User: Which surface of dUTP diphosphatase from Bacilli is this 93-residue minibinder meant to cover?

Target: MRRFEWVPSIDSTGLQLPKRQTAHAAGYDLFTISDVILSPRQVVLVPTGVRVRLQPDECLLVYARSSLALKYQLMLANGVGVIDADYYANAANAGHIFVPLVNIGEQEVELHRGERIAQGVFTKFLLVDEDSSSDRESEARIGGFGSTDARSSFSPR

Starting binder: NNLMYKLKQAEAFLDATEQFINKKAPDSKNMKRKLKKLQRLLKKMFALAKQIDASGGKDEKAKREVQKLMKELEKDFVELMEDIVEFREKAAQ

Co-folded model of the target and the binder:
């Protein structure tokens, strides 16, 4: 199954699940569920209110919207987010997708609840040859908050 | 850096959860108590993260204490999420 869901701990009143804008668009719009203020050079983890169910060989790639860069000088702090199937129902955050925005401009920026802040693209991914999934299954299932974040790109280095 | 990002993610998640509880379950003393405990744990972990950074990553006591508190935080998050799921299921009936 491949779908967006509301995280149980958020108020989705007046909001919509991610959707595509046109019939052949690859990207699903992600929206902030909060009013957010970003000062120059500040990084803010912007809540989307959603989580995503994925097949084991799928991921969601989270990209910046060009309009945020051009209009507000906001970028993704992690470049491109990678969300895999292991992130769903993460014990510490219920799989909640956050978008790490950074203000690279000189002016304070305010984003309003329901505003588009990023886009997600579903894709299948490949593994290296000789990659045995059995060796990694036991460790990926045990972790709480942040244990699978090494694969989701929300923890930049 | 990696620890600080994990704590910031937890903080953002708790902020969103607090908004939900205040708006949709304002009378739940149990959920508010669990939320406040999580906020206190997180505040302590931020202070320890700053100590670790100040030591150049060499304060091994602070690192062990963060690991201990992280396990407690994760357990308490799961309990709060279970309460929230139960609350939403009852409200949907």
């Amino acid at each position: 199954m491949r779908r967006f869901e509301w995280v149980p701990s958020i108020d989705s009143t007046g909001l919509q699940l991610p959707k595509r804008q046109t019939a052949h668009a690859a990207g699903y719009d992600l929206f902030t569920i909060s009013d957010v203020i970003l000062s120059p050079r500040q990084v803010v983890l912007v809540p989307t209110g959603v989580r995503v169910r994925l097949q084991p060989d799928e991921c969601l790639l989270v990209y910046a919207r060009s309009s945020l860069a051009l209009k507000y000088q906001l970028m993704l702090a992690n470049g491109v987010g990678v969300i895999d199937a292991d992130y769903y129902a993460n014990a510490a955050n219920a799989g909640h997708i956050f978008v790490p925005l950074v203000n690279i401009g000189e002016q304070e920026v305010e984003l309003h609840r329901g505003e588009r802040i990023a886009q997600g693209v579903f894709t299948k991914f490949l593994l290296v040859d000789e990659d045995s999934s059995s060796d990694r299954e036991s460790e990926a299932r045990i972790g709480g908050f942040g244990s699978t974040d090494a694969r989701s790109s929300f923890s930049p280095r | 850096n990696n620890l600080m990002y994990k704590l910031k993610q937890a903080e953002a998640f708790l902020d969103a959860t607090e908004q939900f509880i205040n708006k949709k379950a304002p009378d739940s003393k149990n959920m508010k108590r669990k939320l406040k405990k999580l906020q206190r744990l997180l505040k302590k972990m931020f202070a320890l993260a700053k100590q670790i950074d100040a030591s150049g990553g060499k304060d091994e006591k602070a690192k062990r204490e963060v690991q201990k508190l992280m396990k407690e935080l994760e357990k308490d998050f799961v309990e709060l999420m279970e309460d929230i799921v139960e609350f939403r299921e009852k409200a949907a009936q």

Model: The site spans a patch of strands around target L45, P47 and F98, along with nearby loops that include V7 to D11, A91 to A94 and G143 to G146. The starting binder has no reliable placement on the target. None of these binders has been made or tested, so all structures and binding effects are predictions.

User: Give a verdict on binder swaps A12→Y and F20→Q together: tighter, looser, or the same binding?

Model: Looser than the start, by prediction. In helix 1, a small side chain becomes bulky and an aromatic one becomes polar. Neither binder docks convincingly, so contacts cannot explain the result. The start remains the running best.

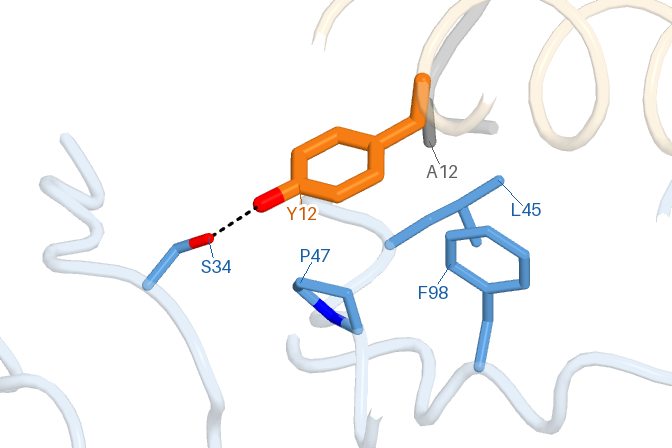
A12→Y is shown with target S34, L45, P47 and F98, with the old side chain gray, the new one orange and target residues blue. Throughout, dashed lines are the polar contacts of just the one model drawn; the text counts only contacts that most of the models share.

User: Is the E74→W design worth pursuing for binding?

Model: No, it is predicted to bind worse. A large aromatic group replaces a negative charge on helix 3, but without a dependable structure, the partners of either side chain are unknown.

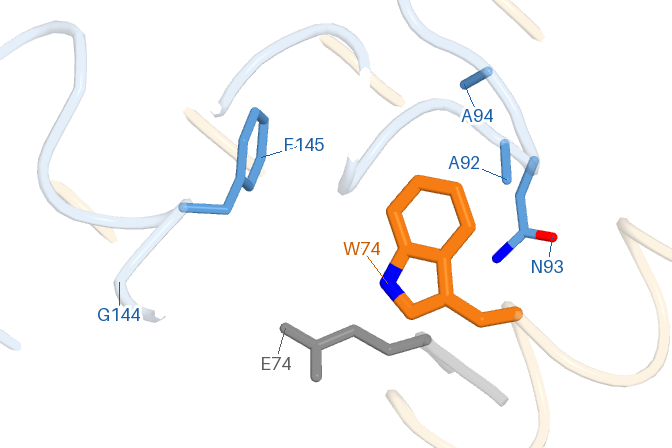
E74→W is shown with target A92, N93, A94, G144 and F145.

User: What would you expect Q9→D to do to the strength of binding?

Model: Probably weaken it. Aspartate is shorter than glutamine, charged and less suited to a helix. Any of that could matter in helix 1, though the binder's placement is too uncertain to tell.

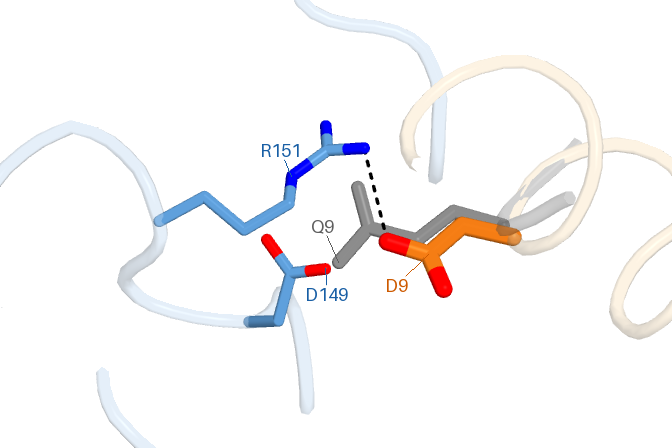
Q9→D is shown with target D149 and R151, the old binder laid onto the new pose.

User: What happens to binding with E74→D?

Model: It likely goes down. This swap keeps the charge on helix 3 and shortens the side chain. No trustworthy contacts are available, but since tryptophan also loses, glutamate's particular reach and chemistry may both matter.

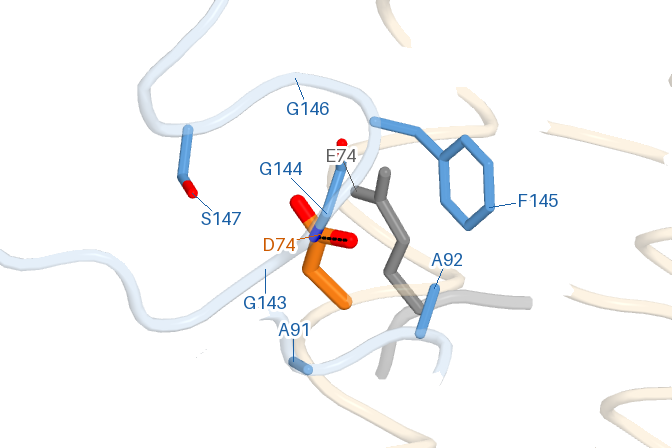
E74→D is shown with target A91, A92 and G143 to S147.

User: Would K6→E with F77→M compromise the binder's hold on the target?

Model: Yes, it likely would. One swap reverses a charge on helix 1, and the other puts a flexible hydrophobic chain in place of a ring on helix 3. The binder still finds no clear seat, and neither swap can be blamed alone.

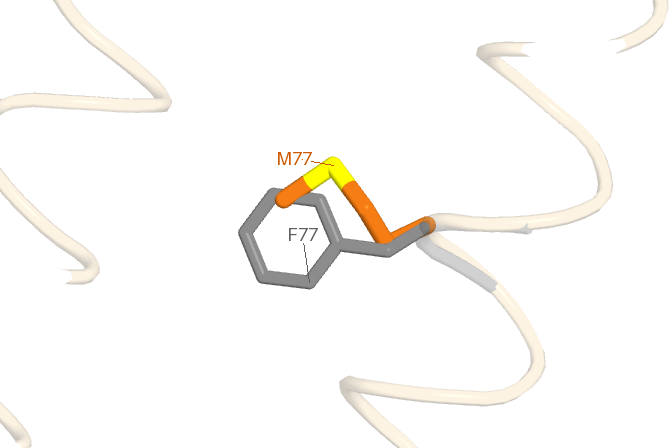
F77→M is shown with the old binder laid onto the new pose and no target residue near enough to draw.

User: What is the verdict on Q9→P: tighter, looser, or the same?

Model: Looser, in the prediction. Proline lacks the backbone hydrogen that helical hydrogen bonding needs, so it may distort helix 1. That is an inference from chemistry, as the docking remains unresolved.

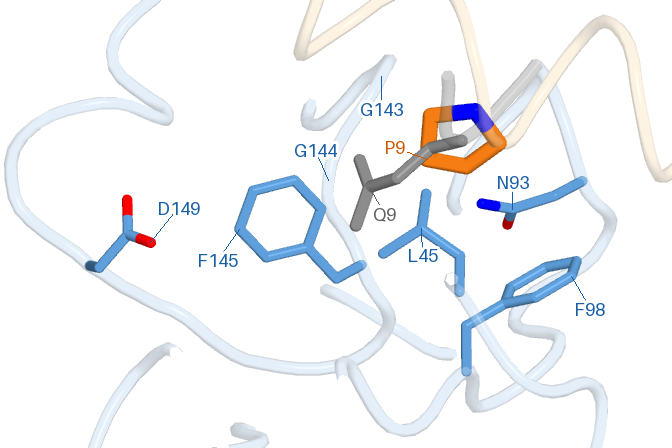
Q9→P is shown with target residues including L45, N93, F98 and F145.

User: Is a design with Y5→P and A10→L worth pursuing?

Model: No, its computed binding is worse. Helix 1 receives a proline near its beginning and a larger hydrophobic side chain further along. There is no reliable interface to explain the loss, and the start is still the running best.

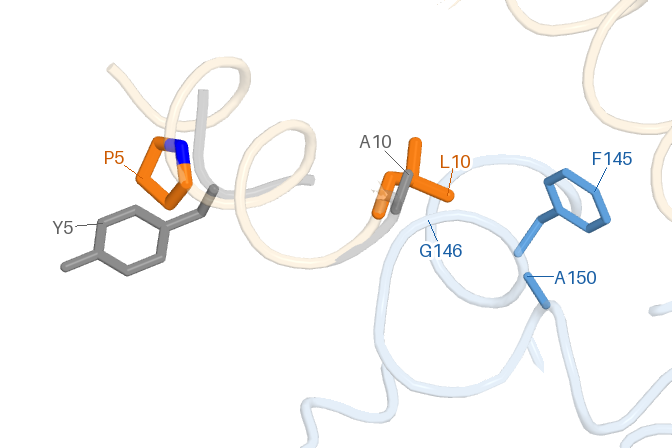
Y5→P and A10→L are shown with target F145, G146 and A150, the old binder laid onto the new pose.

User: What should F77→N do to binding strength, if anything?

Model: Probably strengthen it greatly. The binder now takes a well-defined position, with its N77 on helix 3 hydrogen bonding to the backbone of target A91 and A92. That loop appears to want a polar partner for its backbone, which an amide supplies and a phenylalanine ring cannot. This design becomes the running best, and N77 is carried forward.

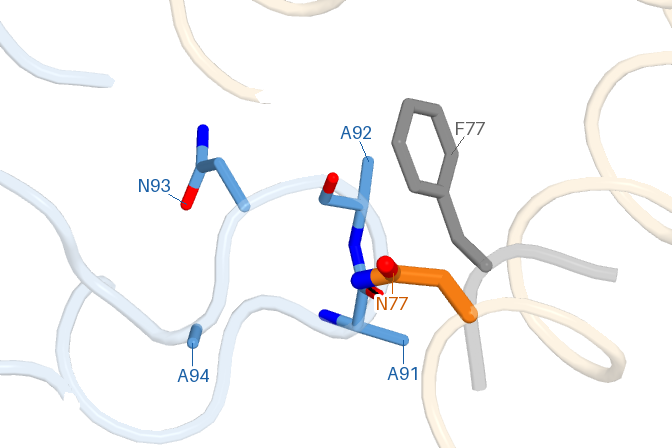
F77→N is shown with target A91, A92, N93 and A94.

User: What happens to binding when Q9→R and K23→L are added?

Model: It likely drops steeply. On helix 1, binder Q9 rests against target L45 and F98, whereas arginine only grazes them, perhaps because a charge suits that hydrophobic patch poorly. Binder L23 still touches target D11 but cannot keep lysine's salt bridge. The binder also shifts, parting its F20 from target I10 and breaking the salt bridge from its K24 to D11. Either swap could be responsible, and neither is kept.

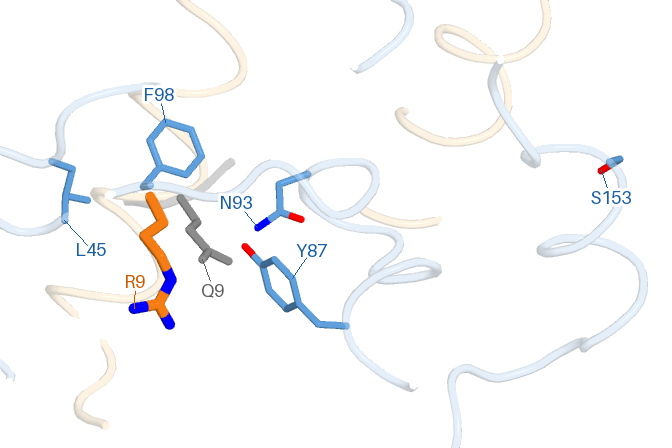
Q9→R is shown with target L45, Y87, N93, F98 and S153.

User: Would N2→S with F13→H compromise the hold?

Model: Unlikely; the hold probably stays about the same. Binder N2, in a loop, only brushes target D149, and serine has no lasting contact. On helix 1, binder F13 lies against target N93, A94, H96 and F98. Histidine keeps the packing with N93 and F98 and adds a hydrogen bond to the N93 backbone, which may offset the lost contacts. The running best is unchanged.

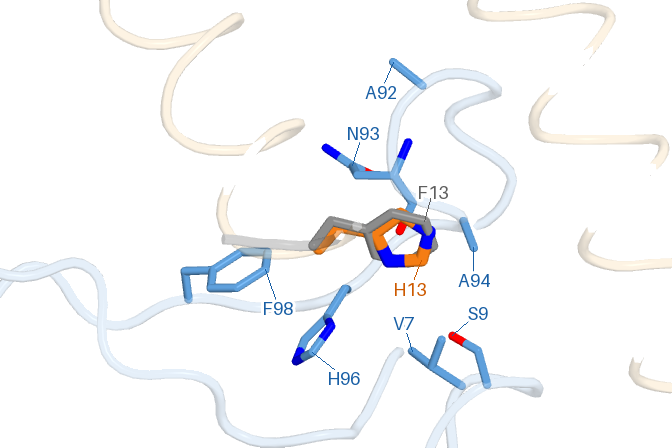
F13→H is shown with target residues including N93, A94, H96 and F98.

User: Is binding tighter, looser, or the same with K24→W?

Model: Much looser, as modelled. Binder K24 on helix 1 lies against target D11 and forms a salt bridge with it. Tryptophan finds no stable partner, and the binder moves. This lone swap suggests that the charge pair helps hold the helix in place, so K24 stays.

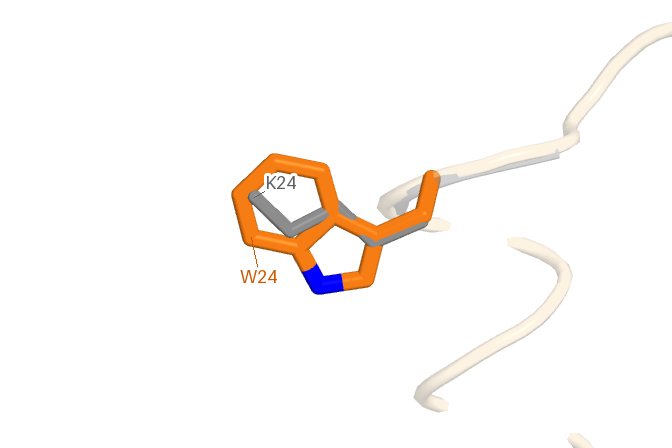
K24→W is shown with the old binder laid onto the new pose and no target residue within drawing distance.

User: Is K6→H with K8→T worth pursuing for binding?

Model: No, it is expected to bind far worse. In the running best, these helix 1 lysines make only glancing contact, K6 with target F145 and K8 with target L45. After the swaps, the binder has no dependable placement. Such light contacts do not explain so large a loss, though both new residues generally favor helices less than lysine does.

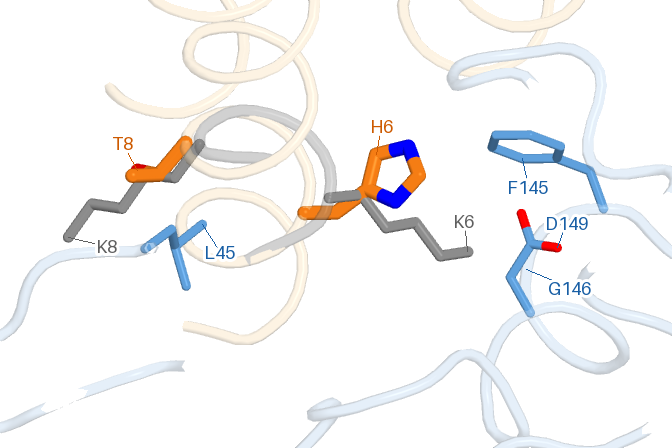
K6→H and K8→T are shown with target L45, F145, G146 and D149, the variant laid onto the earlier design's pose.

User: What would you expect K8→F and K23→S to do to binding?

Model: Probably next to nothing. Binder F8 skims target L45 much as the lysine does. Binder S23 gives up the salt bridge to target D11 and hardly reaches it. The bridge from binder K23 therefore seems more dispensable than that from K24, although F8 could be masking a cost. Neither swap is carried forward.

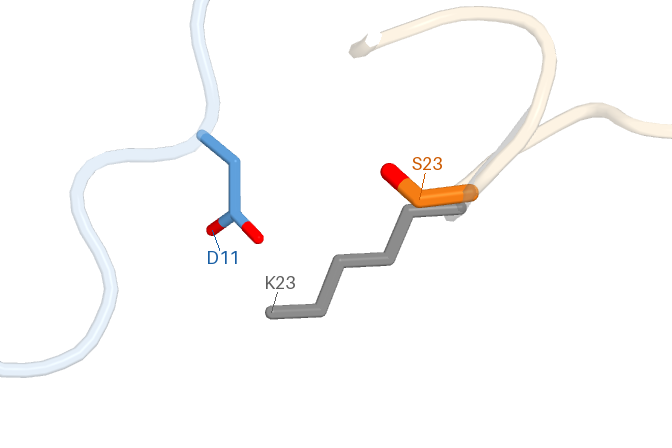
K23→S is shown with target D11.

User: What happens to binding in the design with A16→L and L73→F?

Model: It likely goes up. On helix 1, binder A16 scarcely meets target S9 and I10, while leucine reaches target I33, P47 and F98, plausibly filling a hydrophobic space that alanine leaves open. On helix 3, binder position 73 sits against target A92 with either side chain. The contacts change more at position 16, but the credit belongs to the pair. Both join N77 in the running best.

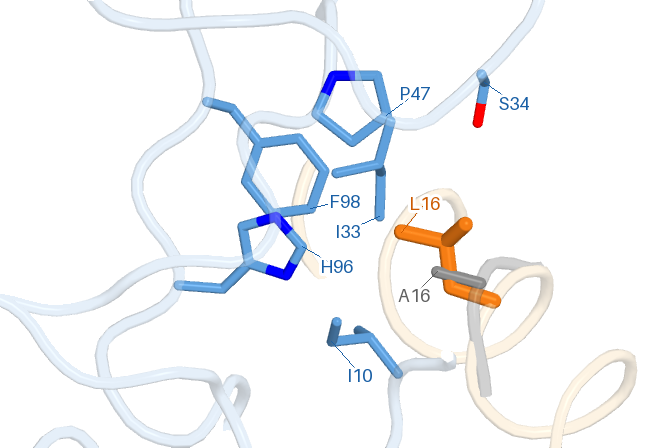
A16→L is shown with target residues including I33, P47 and F98.

User: Would F13→I compromise the binder's hold?

Model: Yes, probably. Binder F13 here nestles among target V7, N93, A94, H96 and F98, and isoleucine retains only N93 and H96. Elsewhere, binder Q9 loses its hydrogen bond to target Y87, and binder L16 and F20 come away from target F98 and I10, respectively. Since histidine appears tolerated, a flat ring may fit here better than a branched chain. F13 stays.

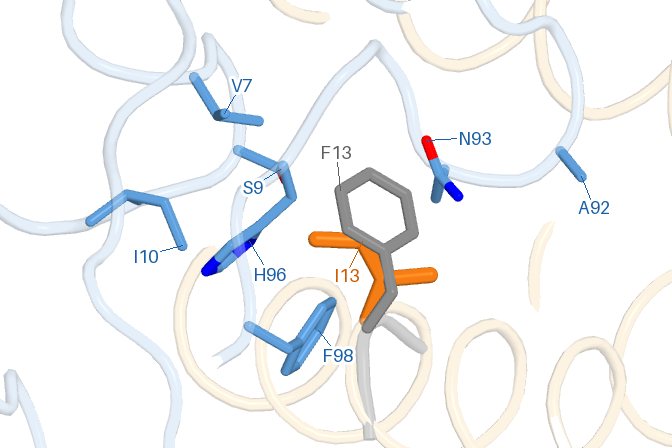
F13→I is shown with target residues including V7, N93, H96 and F98, the old binder laid onto the new pose.

User: Give a verdict on Q9→I with V66→L: tighter, looser, or the same?

Model: Tighter, by prediction. Binder Q9 hydrogen bonds to target Y87 and N93 and touches F98. Isoleucine gives up those bonds and packs against L45, N93 and F98, which may suit this largely hydrophobic patch. Binder position 66, on helix 3, has no persistent target contact before or after.

Meanwhile, binder K6 gains a hydrogen bond to the backbone of target F145, and binder L7 and A10 settle against that residue. Packing is lost between binder K23 and target D11, and between binder E74 and target A92. The swaps' effects cannot be separated, and both enter the running best.

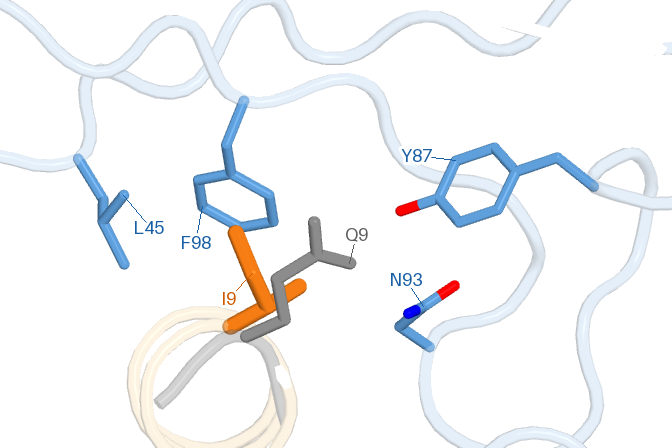
Q9→I is shown with target L45, Y87, N93 and F98, the old binder laid onto the new pose.

User: Which design is best overall?

Model: The one carrying Q9→I, A16→L, V66→L, L73→F and F77→N. Its predicted binding is far better than the start's, and its interface is modelled with confidence.

Its sequence is: NNLMYKLKIAEAFLDLTEQFINKKAPDSKNMKRKLKKLQRLLKKMFALAKQIDASGGKDEKAKRELQKLMKEFEKDNVELMEDIVEFREKAAQ

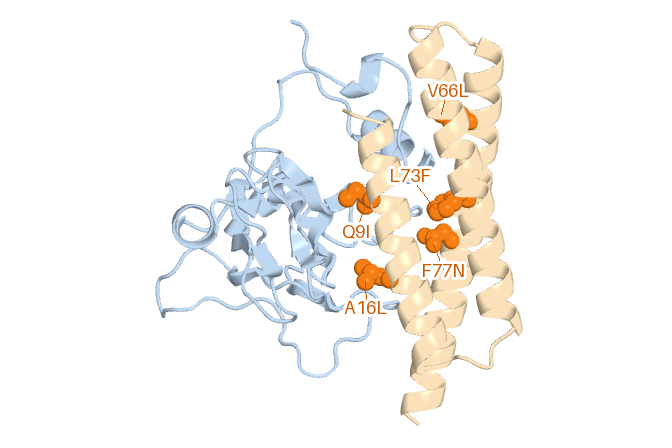
The whole complex is shown with the target pale blue, the binder pale orange and the side chains that differ from the start as orange spheres.

User: What does this target want from a binder?

Model: The predictions favor hydrophobic packing held in place by polar anchors. On binder helix 1, that means aliphatic side chains at 9 and 16 against the target patch of I33, L45, P47 and F98, although each arrives with a second swap. It also means a ring at 13 and a lysine at 24 to pair with target D11.

On helix 3, they favor asparagine at 77, bonding to the backbone of target A91 and A92, the clearest gain from a single swap. They also favor glutamate at 74, which in the best design bonds to the backbone of target G144 and F145. Binder L7, A10, M45, M70 and F73 gather around that same F145.

The predictions argue against aspartate or proline at binder position 9, isoleucine at 13, tryptophan at 24, and tryptophan or aspartate at 74. Arginine at 9 and the joint replacement of K6 and K8 also look risky, on evidence from paired swaps, while positions 2 and 23 appear more forgiving.